The target was a DUF4893 domain-containing protein from an Alphaproteobacteria bacterium. Its binding site was a largely helical surface of mixed aromatic and charged side chains, bordered by short stretches of strand and loop.

Target sequence: MRGLLLLFLLFLTPFDAAARPANHDVEDLGAVAGAVLACGAYKPLYQFEEILSRYFANTSANDVEEETLMRRYASSKASTFRVMRRRGDNCGSTVSEFSRSKFFSFELYSDGSLRDPNGKFFYPRGRNGLAKDARKIYPAPRGR

Starting 76-residue minibinder: MKEKLKELKEKYKEAFRKGDPNALRDLLRDLRLILKDPDFKFTERRLRLIKYSQDPEQKDVYIDEFFERIIEELEE

Here is the predicted structure of the unmutated complex.
């Protein structure tokens, strides 16, 4: 069973590409953000959205694609927020699960560059390196 | 510069509370004049998060966070 599962995962790499409508992943991120917003966790949500909006910018081919991703994200977030605001429960687990998002493990630099947990960089469009004077914004420097 | 940014923050928090439809545009203009940053598009993207906020309390917190980050980055 494990060997078959591993072989299946190797052959499913093109499946991810074939089942990759940006809307699915983007809508899921929006829904999580809307739930977190309903719980009032504004500061961690701000950090998450700074990183995510930069990720959309650095992985999109142009401003139109970037704006499209942001609009779909915001729509899903608003929709989920409206629903979850009335319920108002499970905030402890919602915020805890949110804090485990891979985007909190990204580094964000002052030149707009991102670095994922594996060390891969995502530069602003038209760049292929980190600026010499770039400073790390996230994770924030210790001490305040 | 820090004092100018703090004054700008207080000015635009009130404009956002009043629902001024030009507040974001005018803030970007004023920031561009103060910062004179060749990479100002990064600052613009950070500020656009307020545009996608539909909750007034979120907008208020996001304005505070934006300015706090910018001031910290200028001071080191």
């Amino acid at each position: 069973m494990r060997g078959l599962l591993l072989l299946f995962l190797l052959f499913l790499t093109p499946f991810d590409a074939a089942a990759r409508p940006a809307n699915h992943d983007v809508e899921d991120l929006g829904a999580v953000a809307g739930a977190v917003l309903a719980c009032g966790a504004y500061k961690p949500l701000y950090q998450f959205e700074e990183i995510l909006s930069r990720y959309f910018a650095n992985t999109s081919a142009n401003d139109v694609e970037e704006e499209t991703l942001m609009r779909r994200y915001a729509s899903s977030k608003a929709s989920t927020f409206r629903v979850m605001r009335r319920r108002g429960d499970n905030c402890g687990s919602t915020v805890s699960e949110f804090s485990r998002s891979k985007f909190f493990s990204f580094e964000l630099y002052s030149d707009g560059s991102l670095r994922d947990p594996n060390g891969k960089f995502f530069y602003p469009r038209g760049r292929n390196g980190l600026a010499k004077d770039a400073r790390k914004i996230y994770p924030a420097p210790r001490g305040r | 510069m820090k004092e100018k940014l703090k004054e700008l923050k207080e000015k635009y928090k009130e404009a956002f509370r009043k629902g001024d439809p030009n507040a974001l545009r005018d803030l970007l203009r004023d920031l561009r004049l103060i910062l004179k940053d060749p990479d100002f598009k990064f600052t613009e993207r950070r500020l656009r998060l307020i545009k996608y906020s539909q909750d007034p309390e979120q907008k208020d917190v996001y304005i505070d966070e934006f300015f706090e980050r910018i001031i910290e980055e200028l001071e080191e």

Every structure here was computed, and every effect was judged from a predicted interface rather than measured. The binder met the site with its third and fourth helices and the loop between them. Each mutant was built on and compared with the best design so far, the template.

E73Y, in the binder's fourth helix, was predicted to be deleterious. The glutamate had rested against target I137 and made a backbone hydrogen bond with target R135, whereas the tyrosine found no stable partner. Binder R46 also lost its salt bridge to target E50.

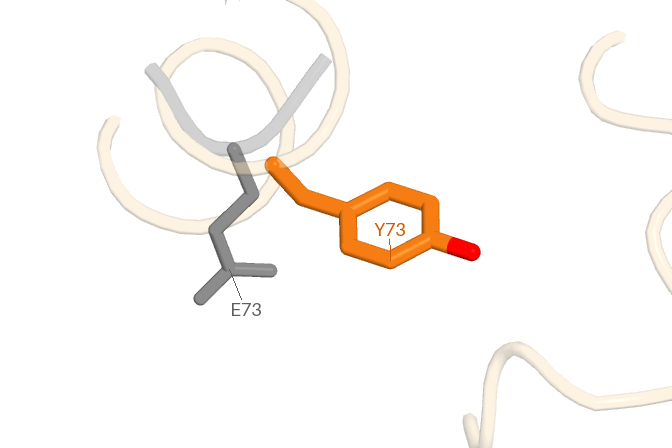
E73Y with the old binder laid onto the new pose, the old side chain gray and the new one orange; target residues, blue in these close-ups, are too distant to be drawn here. In every panel, a dashed line is a polar contact in that particular model; a bond that most other predictions lack is treated as absent in the text.

L49K+R69L ranked far lower. Binder L49, in the third helix, had lain against target Y46, E49 and E50, and R69, in the fourth, had hydrogen-bonded to target Y138. The mutant could not be placed reliably, so its contacts were unknown. Burying a lysine and removing a hydrogen bond donor were both plausible costs.

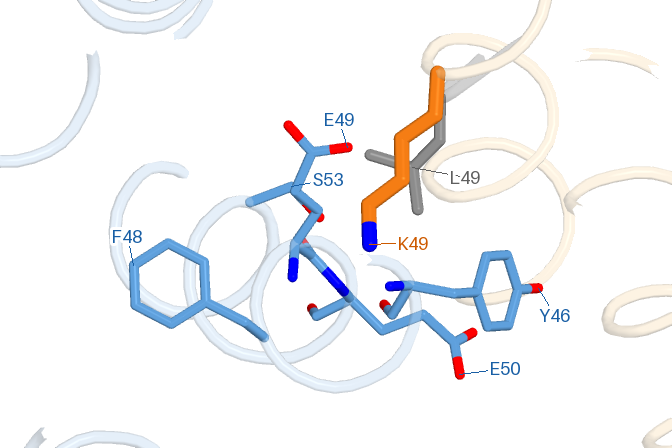
L49K, laid onto the earlier design's pose, with target Y46, F48, E49, E50 and S53.

With R69Q, predicted binding was weaker. The glutamine lay against target Y46 and gave up both the packing and the hydrogen bond with target Y138, suggesting that arginine's reach was needed to engage that loop.

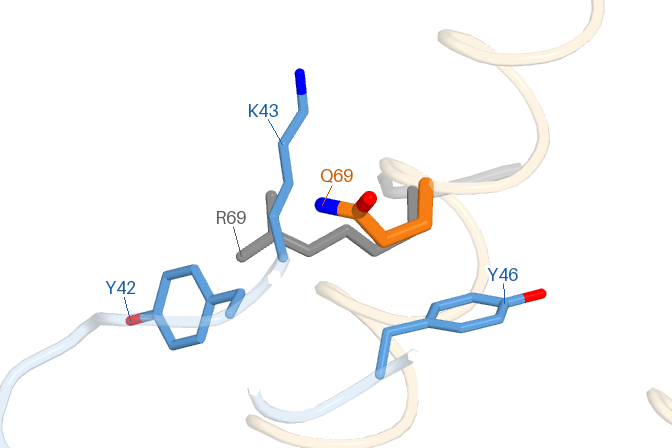
R69Q, with the old binder laid onto the new pose, beside target Y42, K43 and Y46.

Q58E+V61A, in the fourth helix, was predicted to boost binding and became the template. Position 58 kept its contacts with target L37 and Y42 and added a salt bridge to target K77, despite the like charge of target E49 nearby. The alanine still touched target Y42, as the valine had, and binder E68 picked up a salt bridge to target K43. The new charge pairs offered a likely explanation, but neither edit could be credited alone.

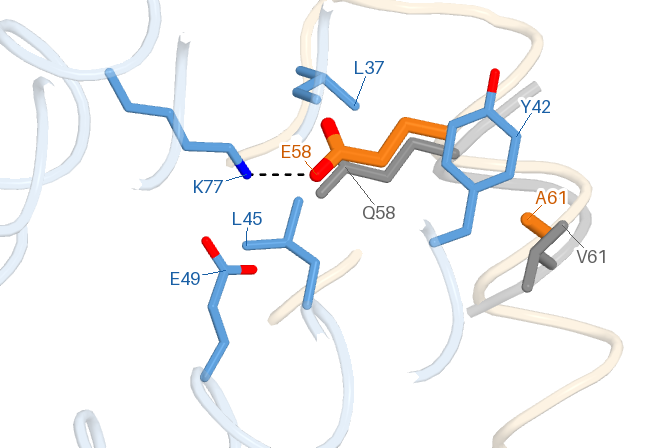
Q58E+V61A with target L37, Y42, L45, E49 and K77.

E65F gave a better predicted binder and was carried forward. This fourth-helix glutamate had packed against target K43 and Y46, forming a salt bridge with the lysine. Phenylalanine gave up the bridge but kept both packing contacts and added target Y42. A ring between two tyrosines was apparently worth more than the charge pair, perhaps because binder E68 already paired with that lysine.

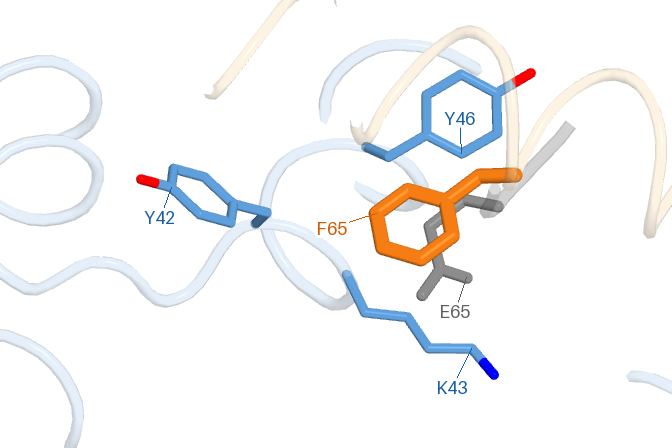
E65F with target Y42, K43 and Y46.

D55T, in the connecting loop, was predicted to be beneficial and joined the template. Both residues touched target F81, but a compact, uncharged threonine probably suited the ring better than a carboxylate, which is costly to strip of water. Nearby, binder Q54 gained contact with target L37, and binder Y52 made a backbone hydrogen bond with target K77.

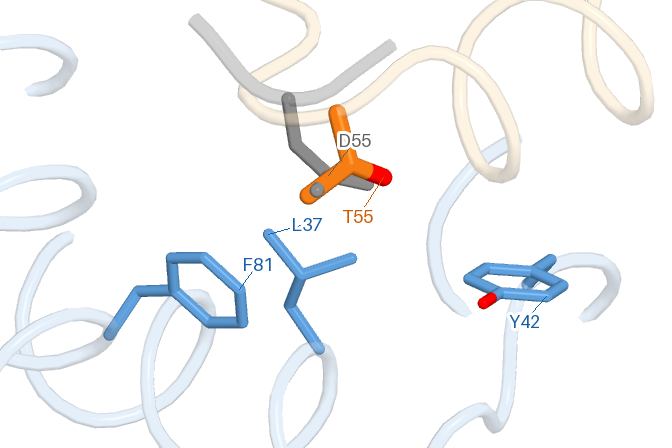
D55T with target L37, Y42 and F81.

E10K was predicted to be neutral and was not kept. Neither residue at this first-helix position had a lasting contact with the target, so the reversed charge had little to act on.

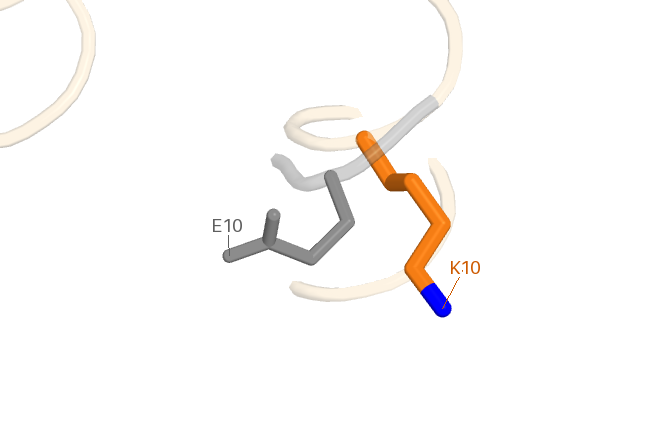
E10K, with no target residue near enough to be drawn.

T55W ranked lower. Tryptophan kept the threonine's contact with target F81 and extended to target R85, so lost packing at this position was not the explanation. The loop may simply have accommodated a small side chain more comfortably.

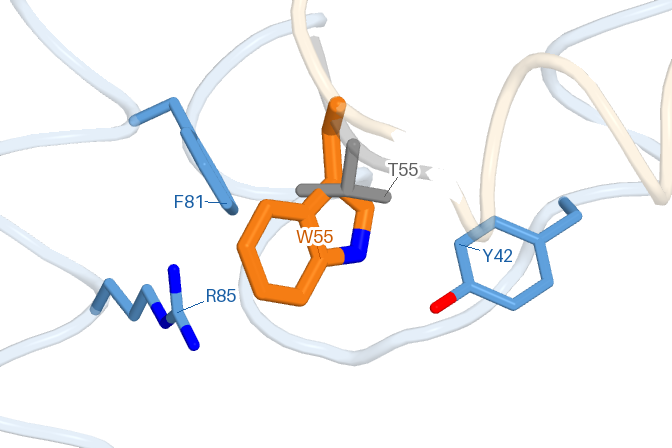
T55W with target Y42, F81 and R85.

E73K was predicted to diminish binding. In this template the glutamate lay against target I137, while the lysine only grazed target R135, a like charge. Neighbouring contacts went too, including the hydrogen bond from binder R69 to the backbone of target I137 and the packing of binder E76 on target P141.

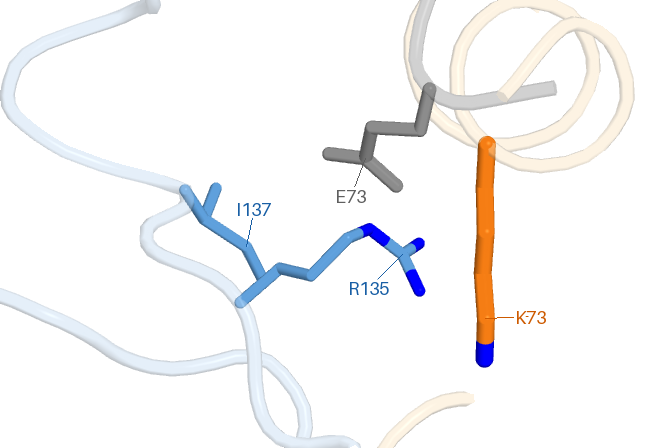
E73K with target R135 and I137.

For E73D, predicted binding was much weaker. Aspartate kept the charge and even formed a salt bridge with target R135, but it no longer packed against target I137, and the same contacts of binder R69 and E76 disappeared. Shortening the side chain by one methylene seemed to cost more than the bridge returned.

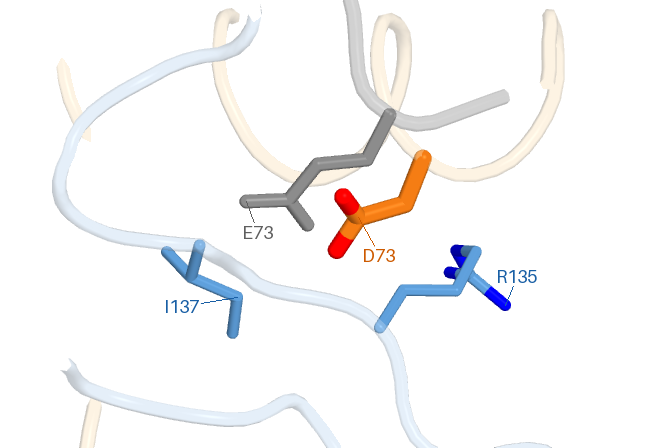
E73D with target R135 and I137.

E73Q was a poorer predicted binder. Glutamine matched glutamate's length and kept the contact with target I137, so the contacts did not explain the decline. The negative charge may have mattered near target R135, even without a persistent salt bridge.

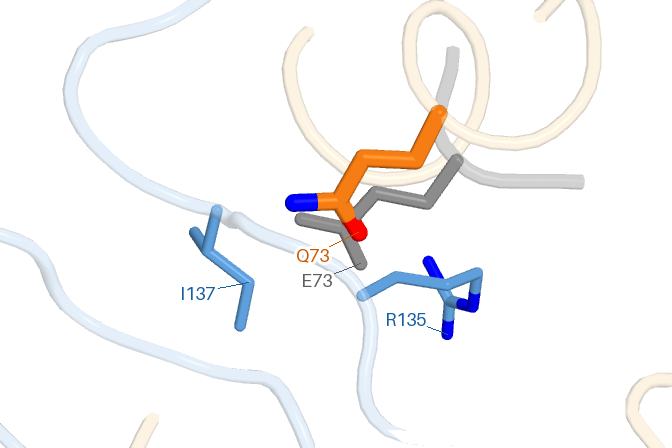
E73Q with target R135 and I137.

R46Q+Y62V was predicted to be deleterious. In the third helix, binder position 46 traded its salt bridge with target E50 for a hydrogen bond. In the fourth, valine still touched target Y46 but lost the tyrosine's packing and hydrogen bond with target E49. Each edit loosened the hold on this acidic pair, and their shares could not be separated.

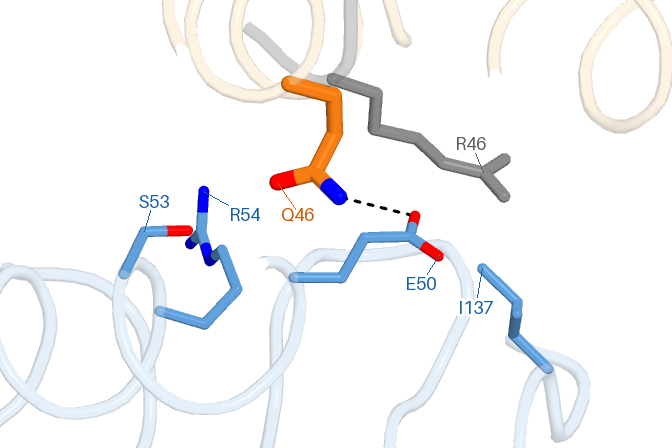
R46Q with target E50, S53, R54 and I137.

R46K+Q54E also ranked lower. The lysine preserved the salt bridge to target E50 but not the arginine's packing. In the loop, the glutamate kept the glutamine's contacts with target L37, A78 and F81 and added a salt bridge to target R82. The lost packing, a charge on a nonpolar patch, or both could have outweighed that gain.

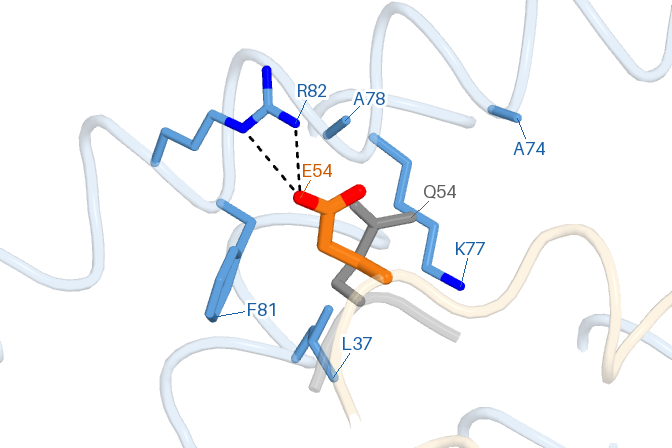
Q54E with target L37, A74, K77, A78, F81 and R82.

Y52F, in the third helix, left predicted binding about the same, and the template kept its tyrosine. Either ring lay against target M70 and A74, and the backbone hydrogen bond with target K77 persisted, so the hydroxyl appeared dispensable.

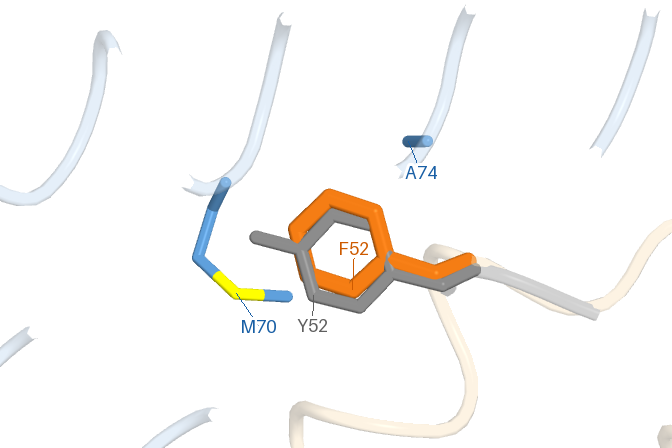
Y52F with target M70 and A74.

Y62N was predicted to diminish binding sharply. Asparagine lost the ring's packing against target Y46 and E49 and the hydrogen bond to the latter, bonding instead to target K77. The whole binder shifted, and new salt bridges from binder R48 to target E66 and E67 did not compensate. The tyrosine probably helped to fix the pose.

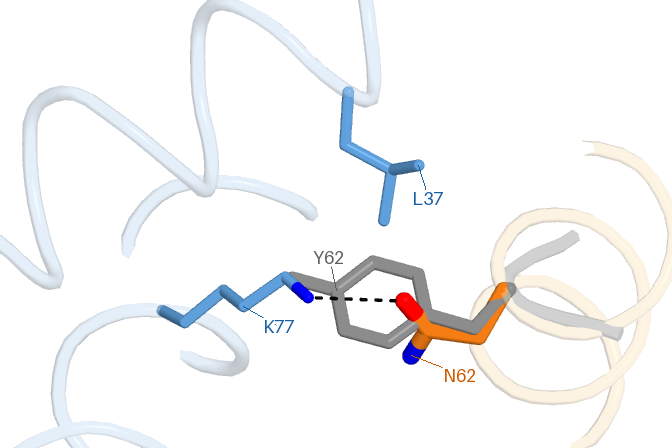
Y62N, with the old binder laid onto the new pose, beside target L37 and K77.

E73I gave weaker predicted binding, although isoleucine touched target I137 just as glutamate had. Packing alone was apparently insufficient. Taken together, the edits here suggested that both glutamate's length and its charge were needed.

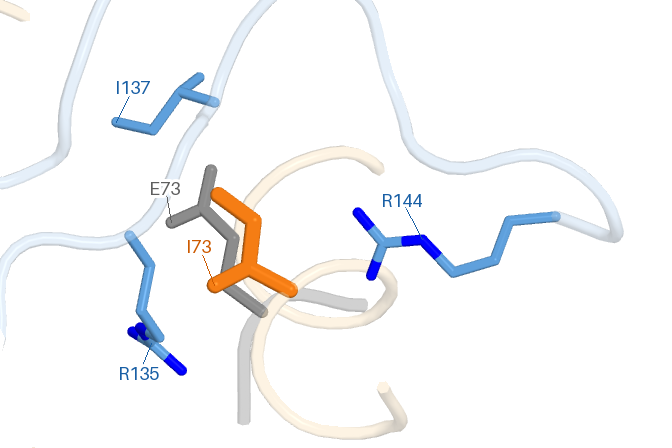
E73I with target R135, I137 and R144.

Q54V ranked higher and became the template. Valine retained the glutamine's contacts with target L37, A78 and F81 and added packing against target K77. A compact hydrocarbon side chain plausibly fitted this mostly nonpolar patch better than an amide did.

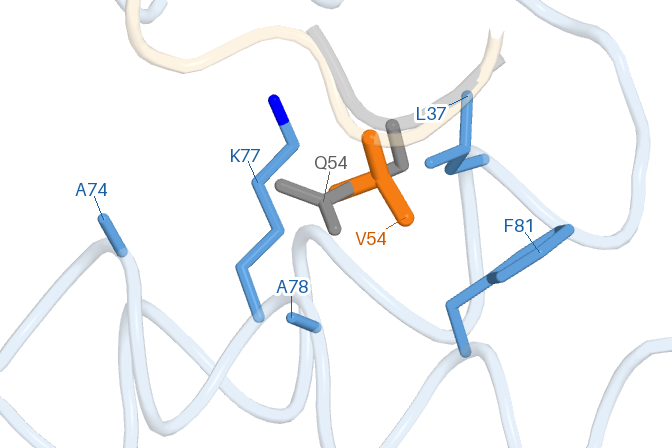
Q54V with target L37, A74, K77, A78 and F81.

A15R was predicted to be neutral and was left out. This first-helix position did not engage the target in any lasting way as either alanine or arginine.

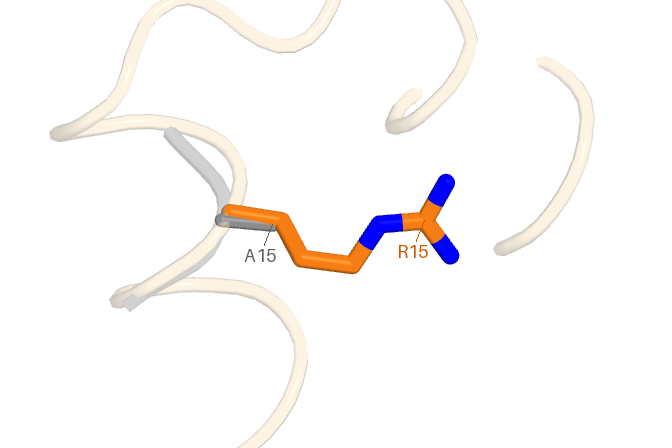
A15R, with no target residue near enough to be drawn.

A61D made a poorer predicted binder. Aspartate kept the alanine's contact with target Y42 and added target Y46, but binder E58 lost its packing against target Y42 and binder Y62 its hydrogen bond to target E49. A carboxylate pressed against two rings probably unsettled its neighbours.

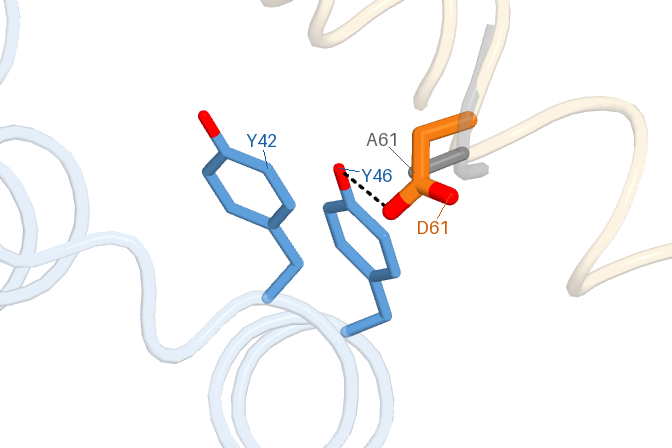
A61D with target Y42 and Y46.

The best design overall carried Q54V+D55T+Q58E+V61A+E65F. It ranked far higher than the starting design, and its interface was predicted with confidence.

Final sequence: MKEKLKELKEKYKEAFRKGDPNALRDLLRDLRLILKDPDFKFTERRLRLIKYSVTPEEKDAYIDFFFERIIEELEE

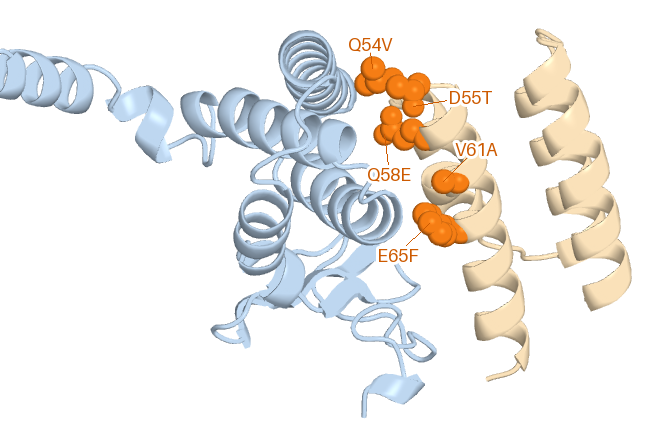
The final complex, with the target pale blue, the binder pale orange and the side chains that differ from the start as orange spheres.

For this target, the predictions favored a nonpolar core over target Y42 and Y46, with binder phenylalanine at 65, a small uncharged residue at 61, and tyrosine at 62, which also hydrogen-bonded to target E49. They favored compact, uncharged loop residues against target F81 and its neighbours, valine at 54 and threonine at 55, and accepted either tyrosine or phenylalanine at 52 over target M70 and A74. Binder L49 lay in the core and F42 against target L108, S110, G112 and I137, though neither was tested alone.

Around that core, the best-ranked design paired binder R46 with target E50, E58 with target K77, and E68 with target K43, although no single edit isolated these pairs. Along the target loop bearing I137 and Y138, the predictions favored arginine at binder position 69 and glutamate over every alternative tried at 73. They argued against shrinking binder Y62, placing tryptophan at 55 or aspartate at 55 or 61, and giving up close packing for the sake of a new salt bridge.